# Design review of a minibinder against a Rhodospirillum rubrum protein

The target was the uncharacterized 15.7 kDa protein in the draG 3' region of Rhodospirillum rubrum.

Target sequence: MADVLFFEKPGCRNNTRQKALLIASGHRVEAHDIRQQPWTAETLRPYFGDKPVAQWINPAAPRVKAGEVRPEALDESEALALMVKDALLIRRPLMAVGQTKTCGFDRAAVNAWIGLIAQDPGDIETCPSQATNHRCAEEPGAA

Starting binder sequence: GEALRYVVRELSSLPLRRDRGFIRRFLRRARREVRGKSPEEERRALLALLAEFALEFFARTDDPEDEDIVMERLQRIRERLQ

Computed backbone of the complex, before any changes:
């Protein structure tokens, strides 16, 4: 059982399902609106670890879809500056357990990290991928 | 027992706009599933049922206010029963 800080876009169905999975797995979730946090480059940077900079950016963000922001063209300081000004650019969710901070929600990685309930065939029908075809195919944090 | 009465009270009192029927169906199932269990067995069965409830409810709800209300209360119930 972990106490998970979870930074989300309220109303995002992927984020809701991720929280439900964490709660069903025995964790406590403290959810916060990612847009209402006083992010700085320094407070954001630890969530991204060794990920390439392009993977810090939400590919479904409006400015990315519009071609205004190109994740592959950004260096670290540019990406952090953009995300501080527009939190919708941040790849969601950001999570923290104690000193460990992460970005994104990969079931295998989260299971290895803090544990998730087993994928029972009976629970697969409630999986986000089957509830809505296009929403489950989107990256976390779709605008 | 005590655990069931607590869960029933906490879930049936929720000020939901659209999802009351889902709560009622869940509580009916919970009463049936825990009948005759010892206090410890009841607590464990309720925790398992609440995990299923979380997955099913949040896959189906599309009301942000009901979502927030249920998420907060469910975590409080789980903490009490753990």
């Amino acid at each position: 059982m972990a106490d998970v800080l979870f930074f989300e876009k309220p109303g995002c169905r992927n984020n809701t399902r991720q929280k439900a999975l964490l709660i069903a797995s025995g964790h406590r979730v403290e959810a916060h609106d990612i847009r209402q946090q006083p992010w700085t480059a320094e407070t954001l940077r630890p969530y991204f670890g060794d990920k390439p900079v392009a993977q810090w950016i939400n590919p479904a963000a409006p400015r990315v879809k519009a071609g205004e922001v190109r994740p592959e063209a950004l260096d670290e300081s540019e990406a952090l500056a953009l995300m501080v000004k527009d939190a919708l650019l941040i790849r969601r969710p950001l999570m923290a357990v104690g000193q460990t901070k992460t970005c994104g929600f990969d079931r295998a990685a989260v299971n290895a990290w803090i544990g998730l309930i087993a994928q029972d065939p009976g629970d697969i029908e409630t999986c986000p991928s089957q509830a809505t075809n296009h929403r489950c195919a989107e990256e976390p944090g779709a605008a | 027992g005590e655990a069931l009465r607590y869960v029933v009270r906490e879930l049936s009192s929720l000020p939901l706009r659209r999802d009351r029927g889902f709560i009622r169906r869940f509580l009916r199932r919970a009463r049936r599933e825990v009948r005759g269990k010892s206090p410890e067995e009841e607590r464990r069965a309720l925790l398992a049922l609440l995990a299923e409830f979380a997955l099913e409810f949040f896959a189906r709800t599309d009301d942000p206010e009901d979502e927030d209300i249920v998420m907060e209360r469910l975590q409080r119930i789980r903490e009490r029963l753990q």

All structures and binding effects described here were predicted by computation, and none was measured experimentally.

## 1. Phenylalanine 58 to glutamate

Phe58, on the binder's third helix, rested against target Thr16 and Ala20. The glutamate mutant scored far below the starting design, which remained the template for further substitutions. No reliable binding pose emerged, probably because a charged carboxylate was a poor cover for this largely nonpolar patch.

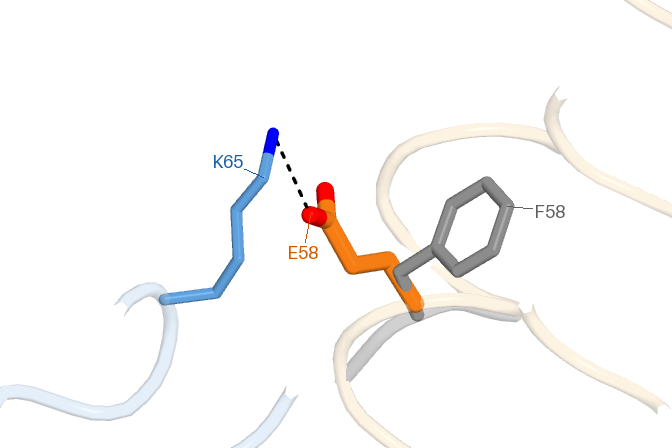
Phenylalanine 58 (old, gray) to glutamate (new, orange) with target Lys65 (blue), the old binder overlaid on the new pose. Throughout, dashed lines are the polar contacts of just the one model drawn; a bond that most other predictions lack is treated as absent in the text.

## 2. Leucine 55 to tryptophan

On the same helix, Leu55 contacted target Leu21 and Ala24. Predicted affinity was far lower with tryptophan, and the binder could not be placed with confidence. Both residues are hydrophobic, so the indole's bulk was the likelier problem.

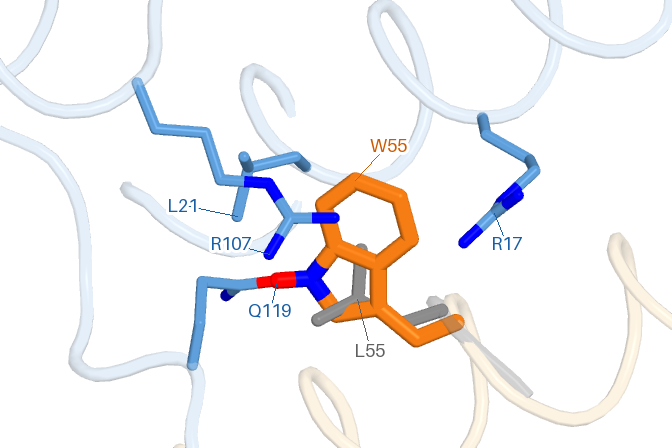
Leucine 55 to tryptophan with target Arg17, Leu21, Arg107 and Gln119, the old binder overlaid on the new pose.

## 3. Glutamate 67 to arginine

Glu67, on the binder's fourth helix, lay against target Thr16 and hydrogen-bonded to it. Arginine was predicted to impair binding severely and left the pose uncertain. Its long, positive side chain may have been repelled by target Arg13 and Lys19.

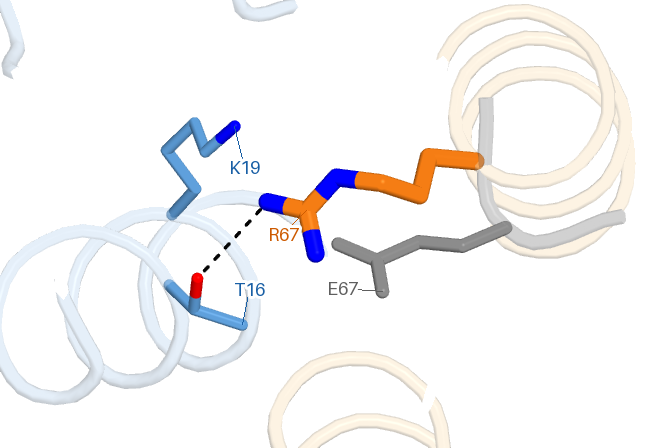
Glutamate 67 to arginine, with target Thr16 and Lys19.

## 4. Methionine 71 to phenylalanine

Met71, also on the fourth helix, touched target Lys19 and Ile23. This mutant scored above the template and replaced it. Phe71 kept both contacts and added target Val29, suggesting that a broad, rigid ring covered this hydrophobic surface more fully.

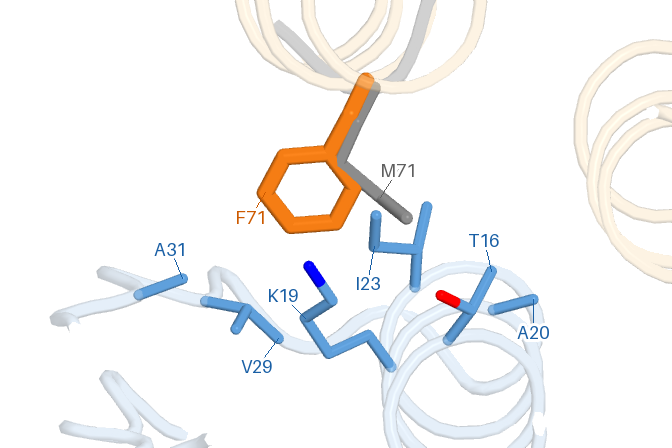
Methionine 71 to phenylalanine, with target residues including Lys19, Ile23 and Val29.

## 5. Leucine 74 to valine

A turn further along, Leu74 had no consistent target contact. Valine was expected to hurt binding and was not kept. It only grazed target Ile23; binder Leu55 gained contact with target Ile117, while binder Glu67 lost its hydrogen bond to target Thr16. Valine, shorter and less suited to helices, may have unsettled the surrounding packing.

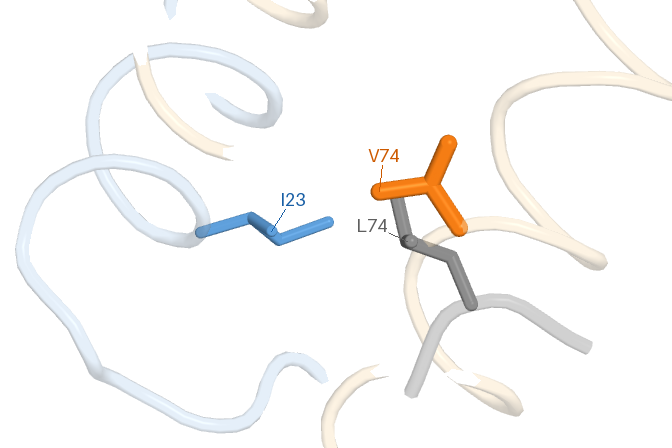
Leucine 74 to valine, with target Ile23.

## 6. Serine 12 to glycine

Ser12 sat on the binder's first helix without a regular partner on the target. Predicted affinity was essentially unchanged, and the template kept serine. Glycine found no partner either. Elsewhere, binder Glu67 and Leu74 gained packing against target Thr16 and Ile23, respectively, while binder Arg78 lost contact with target Gly26 and His27. These shifts may have cancelled out.

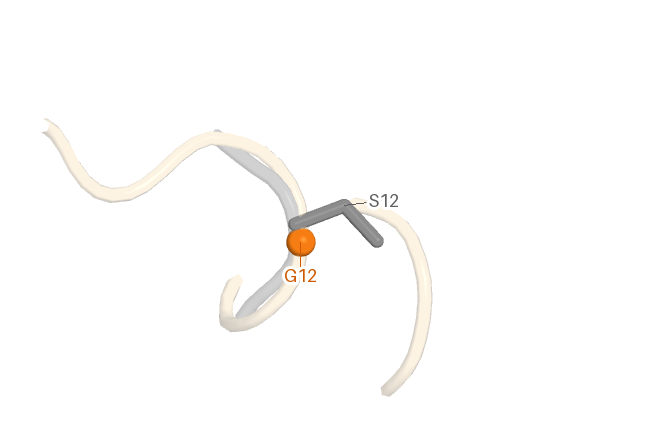
Serine 12 to glycine, the old binder overlaid on the new pose, with no target residue near enough to draw.

## 7. Alanine 51 to tryptophan

The methyl group of Ala51, on the binder's third helix, met target Ala24. With tryptophan there, the mutant scored far below the template. It had no dependable pose, plausibly because the helices lay too close to admit a large ring.

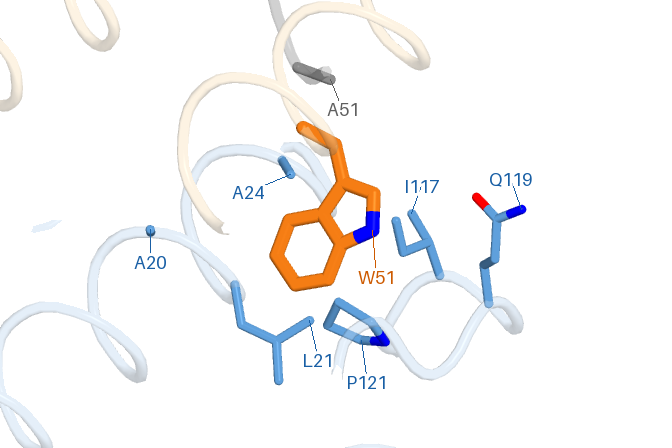
Alanine 51 to tryptophan, with target residues including Leu21, Ala24 and Ile117.

## 8. Alanine 51 to serine

This substitution added a hydroxyl to the same alanine facing target Ala24. It was predicted to improve binding, and Ser51 joined Phe71 in the template. Serine preserved the packing and hydrogen-bonded to the Ala24 backbone. That bond, from a side chain small enough to fit, apparently outweighed binder Arg78's lost contacts with target Gly26 and His27.

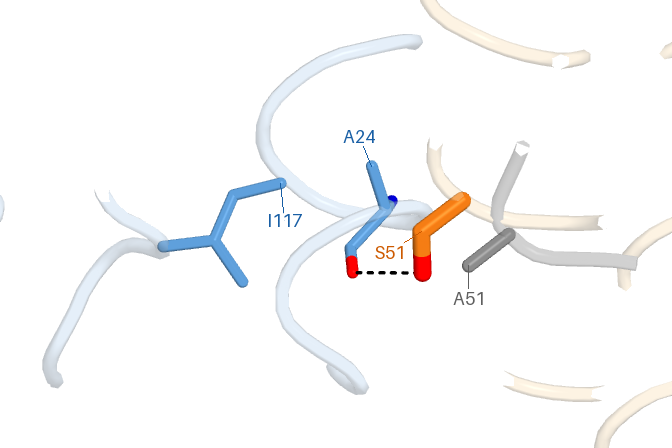
Alanine 51 to serine, with target Ala24 and Ile117.

## 9. Glutamate 67 to glutamine

In the updated template, Glu67 formed a salt bridge with target Arg13. Predicted affinity was slightly higher with glutamine, which was carried forward. Gln67 merely brushed target Thr16, so the contacts did not explain the gain. A neutral amide may have been easier to shield from water than glutamate, without arginine's length or positive charge.

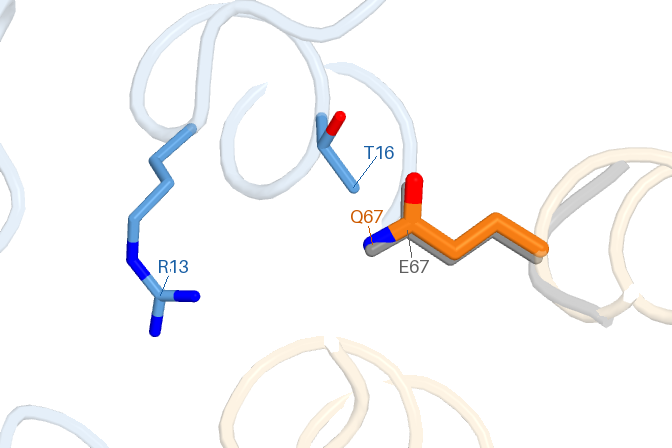
Glutamate 67 to glutamine, with target Arg13 and Thr16.

## 10. Arginine 78 to glutamine

Arg78, on the binder's fourth helix, now hydrogen-bonded to the backbone of target Ile23. The mutant scored about level with the template, so arginine stayed. Gln78 made the same bond, suggesting that the charge was dispensable. New contacts from binder Leu55, Ala59 and Asp62 to target Thr126, Glu125 and His134, respectively, brought no net advantage.

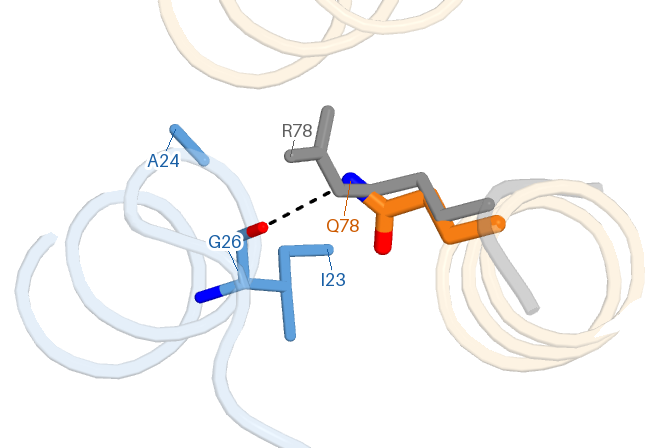
Arginine 78 to glutamine, with target Ile23, Ala24 and Gly26.

## 11. Serine 13 to arginine

The binder's Ser13, on its first helix, made no lasting target contact. Arginine was expected neither to help nor to hurt, and was not adopted. It did not engage the target either, presumably lying too far away.

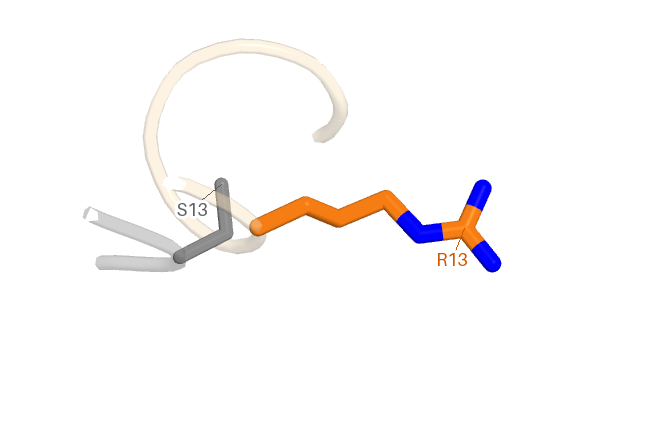
Serine 13 to arginine, with no target residue near enough to draw.

## 12. Alanine 59 to threonine

Ala59, on the binder's third helix, made a backbone hydrogen bond to target Arg13. Threonine was predicted to impair binding greatly, and no convincing complex resulted. Its branched side chain may have crowded the close approach that this bond required.

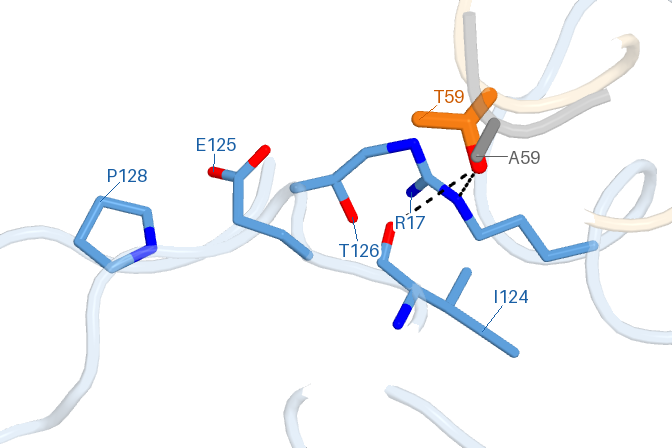
Alanine 59 to threonine, with target residues including Arg17, Glu125 and Thr126.

## 13. Phenylalanine 58 to valine

Binder Phe58 still covered target Thr16 and Ala20. The valine mutant scored below the template. Val58 kept both contacts and added target Arg17, but binder Phe71 and Gln75 lost packing against target Val29, as did binder Leu74 against target Ile23. Binder Glu56 also approached the like-charged target Asp123. The smaller residue probably let the binder shift, at a cost that new contacts with target Gly11 and Thr16 did not repay.

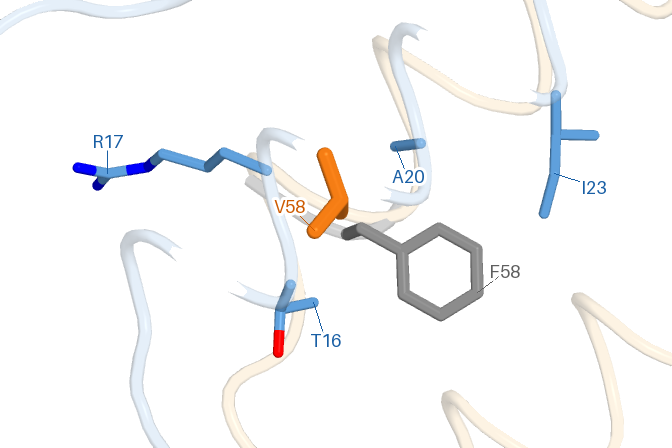
Phenylalanine 58 to valine, with target Thr16, Arg17, Ala20 and Ile23.

## 14. Leucine 74 to valine

With Ser51 and Gln67 in the template, Leu74 now leaned on target Ile23. Valine gave far lower predicted affinity. It scarcely reached Ile23, and binder Leu55 lost contact with target Leu21. The penalty exceeded that of mutant 5, perhaps because leucine now had a direct contact to lose.

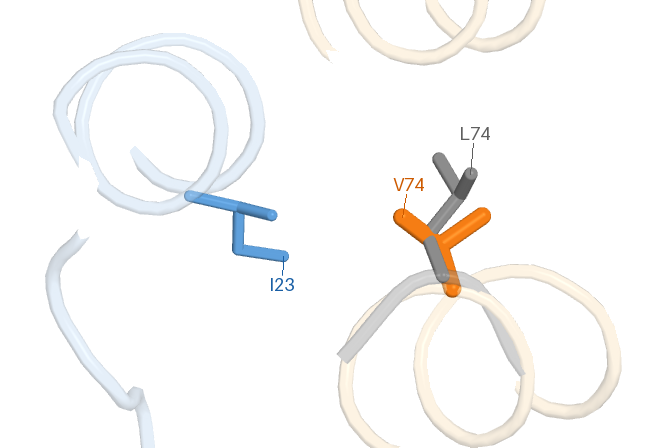
Leucine 74 to valine, with target Ile23.

## 15. Glutamine 75 to methionine

Gln75, on the binder's fourth helix, lay across target Ile23 and Val29 and hydrogen-bonded to the Val29 backbone. Methionine was expected to hurt binding badly, and the binder's placement became unreliable. Lacking an amide, it probably could not replace that bond.

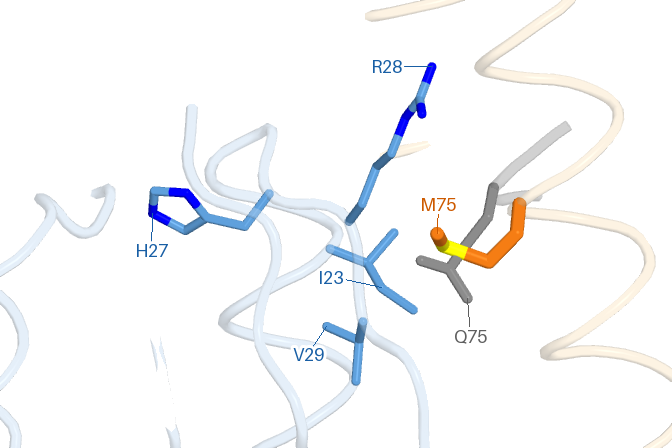
Glutamine 75 to methionine, with target Ile23, His27, Arg28 and Val29.

## The final design and what the target wants

Mutant 9 was the best design, combining alanine 51 to serine, glutamate 67 to glutamine and methionine 71 to phenylalanine. It scored far above the start, with a confidently predicted interface.

Final sequence: GEALRYVVRELSSLPLRRDRGFIRRFLRRARREVRGKSPEEERRALLALLSEFALEFFARTDDPEDQDIVFERLQRIRERLQ

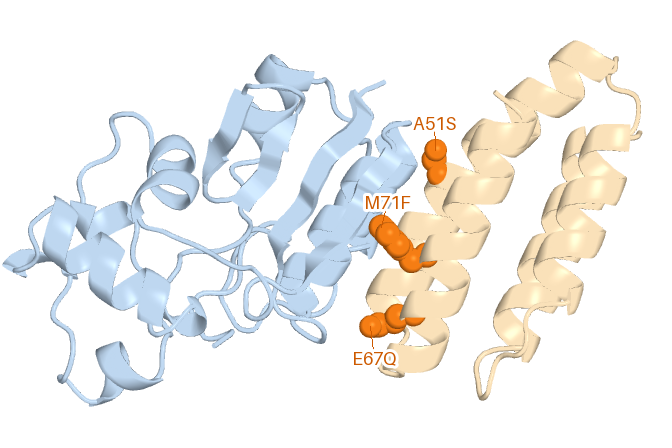
The final complex, with the target pale blue, the binder pale orange and the substituted side chains as orange spheres.

The predictions favored hydrophobic cover from the binder's third and fourth helices over the target helix spanning Thr16 to Ala24, and over Val29. Aromatic rings at binder positions 58 and 71 and leucines at 55 and 74 supplied it, alongside Ala54. Polar binder side chains engaged the target backbone: serine at 51, glutamine at 75, and arginine or glutamine at 78. Binder Glu79 paired with target Arg28, although its contribution was untested. Position 59 favored a small alanine, and 67 marginally preferred neutral glutamine.

The predictions argued against bulky rings at 51 or 55, branching at 59, valine at 58 or 74, negative charge at 58, positive charge at 67, and removing the amide at 75.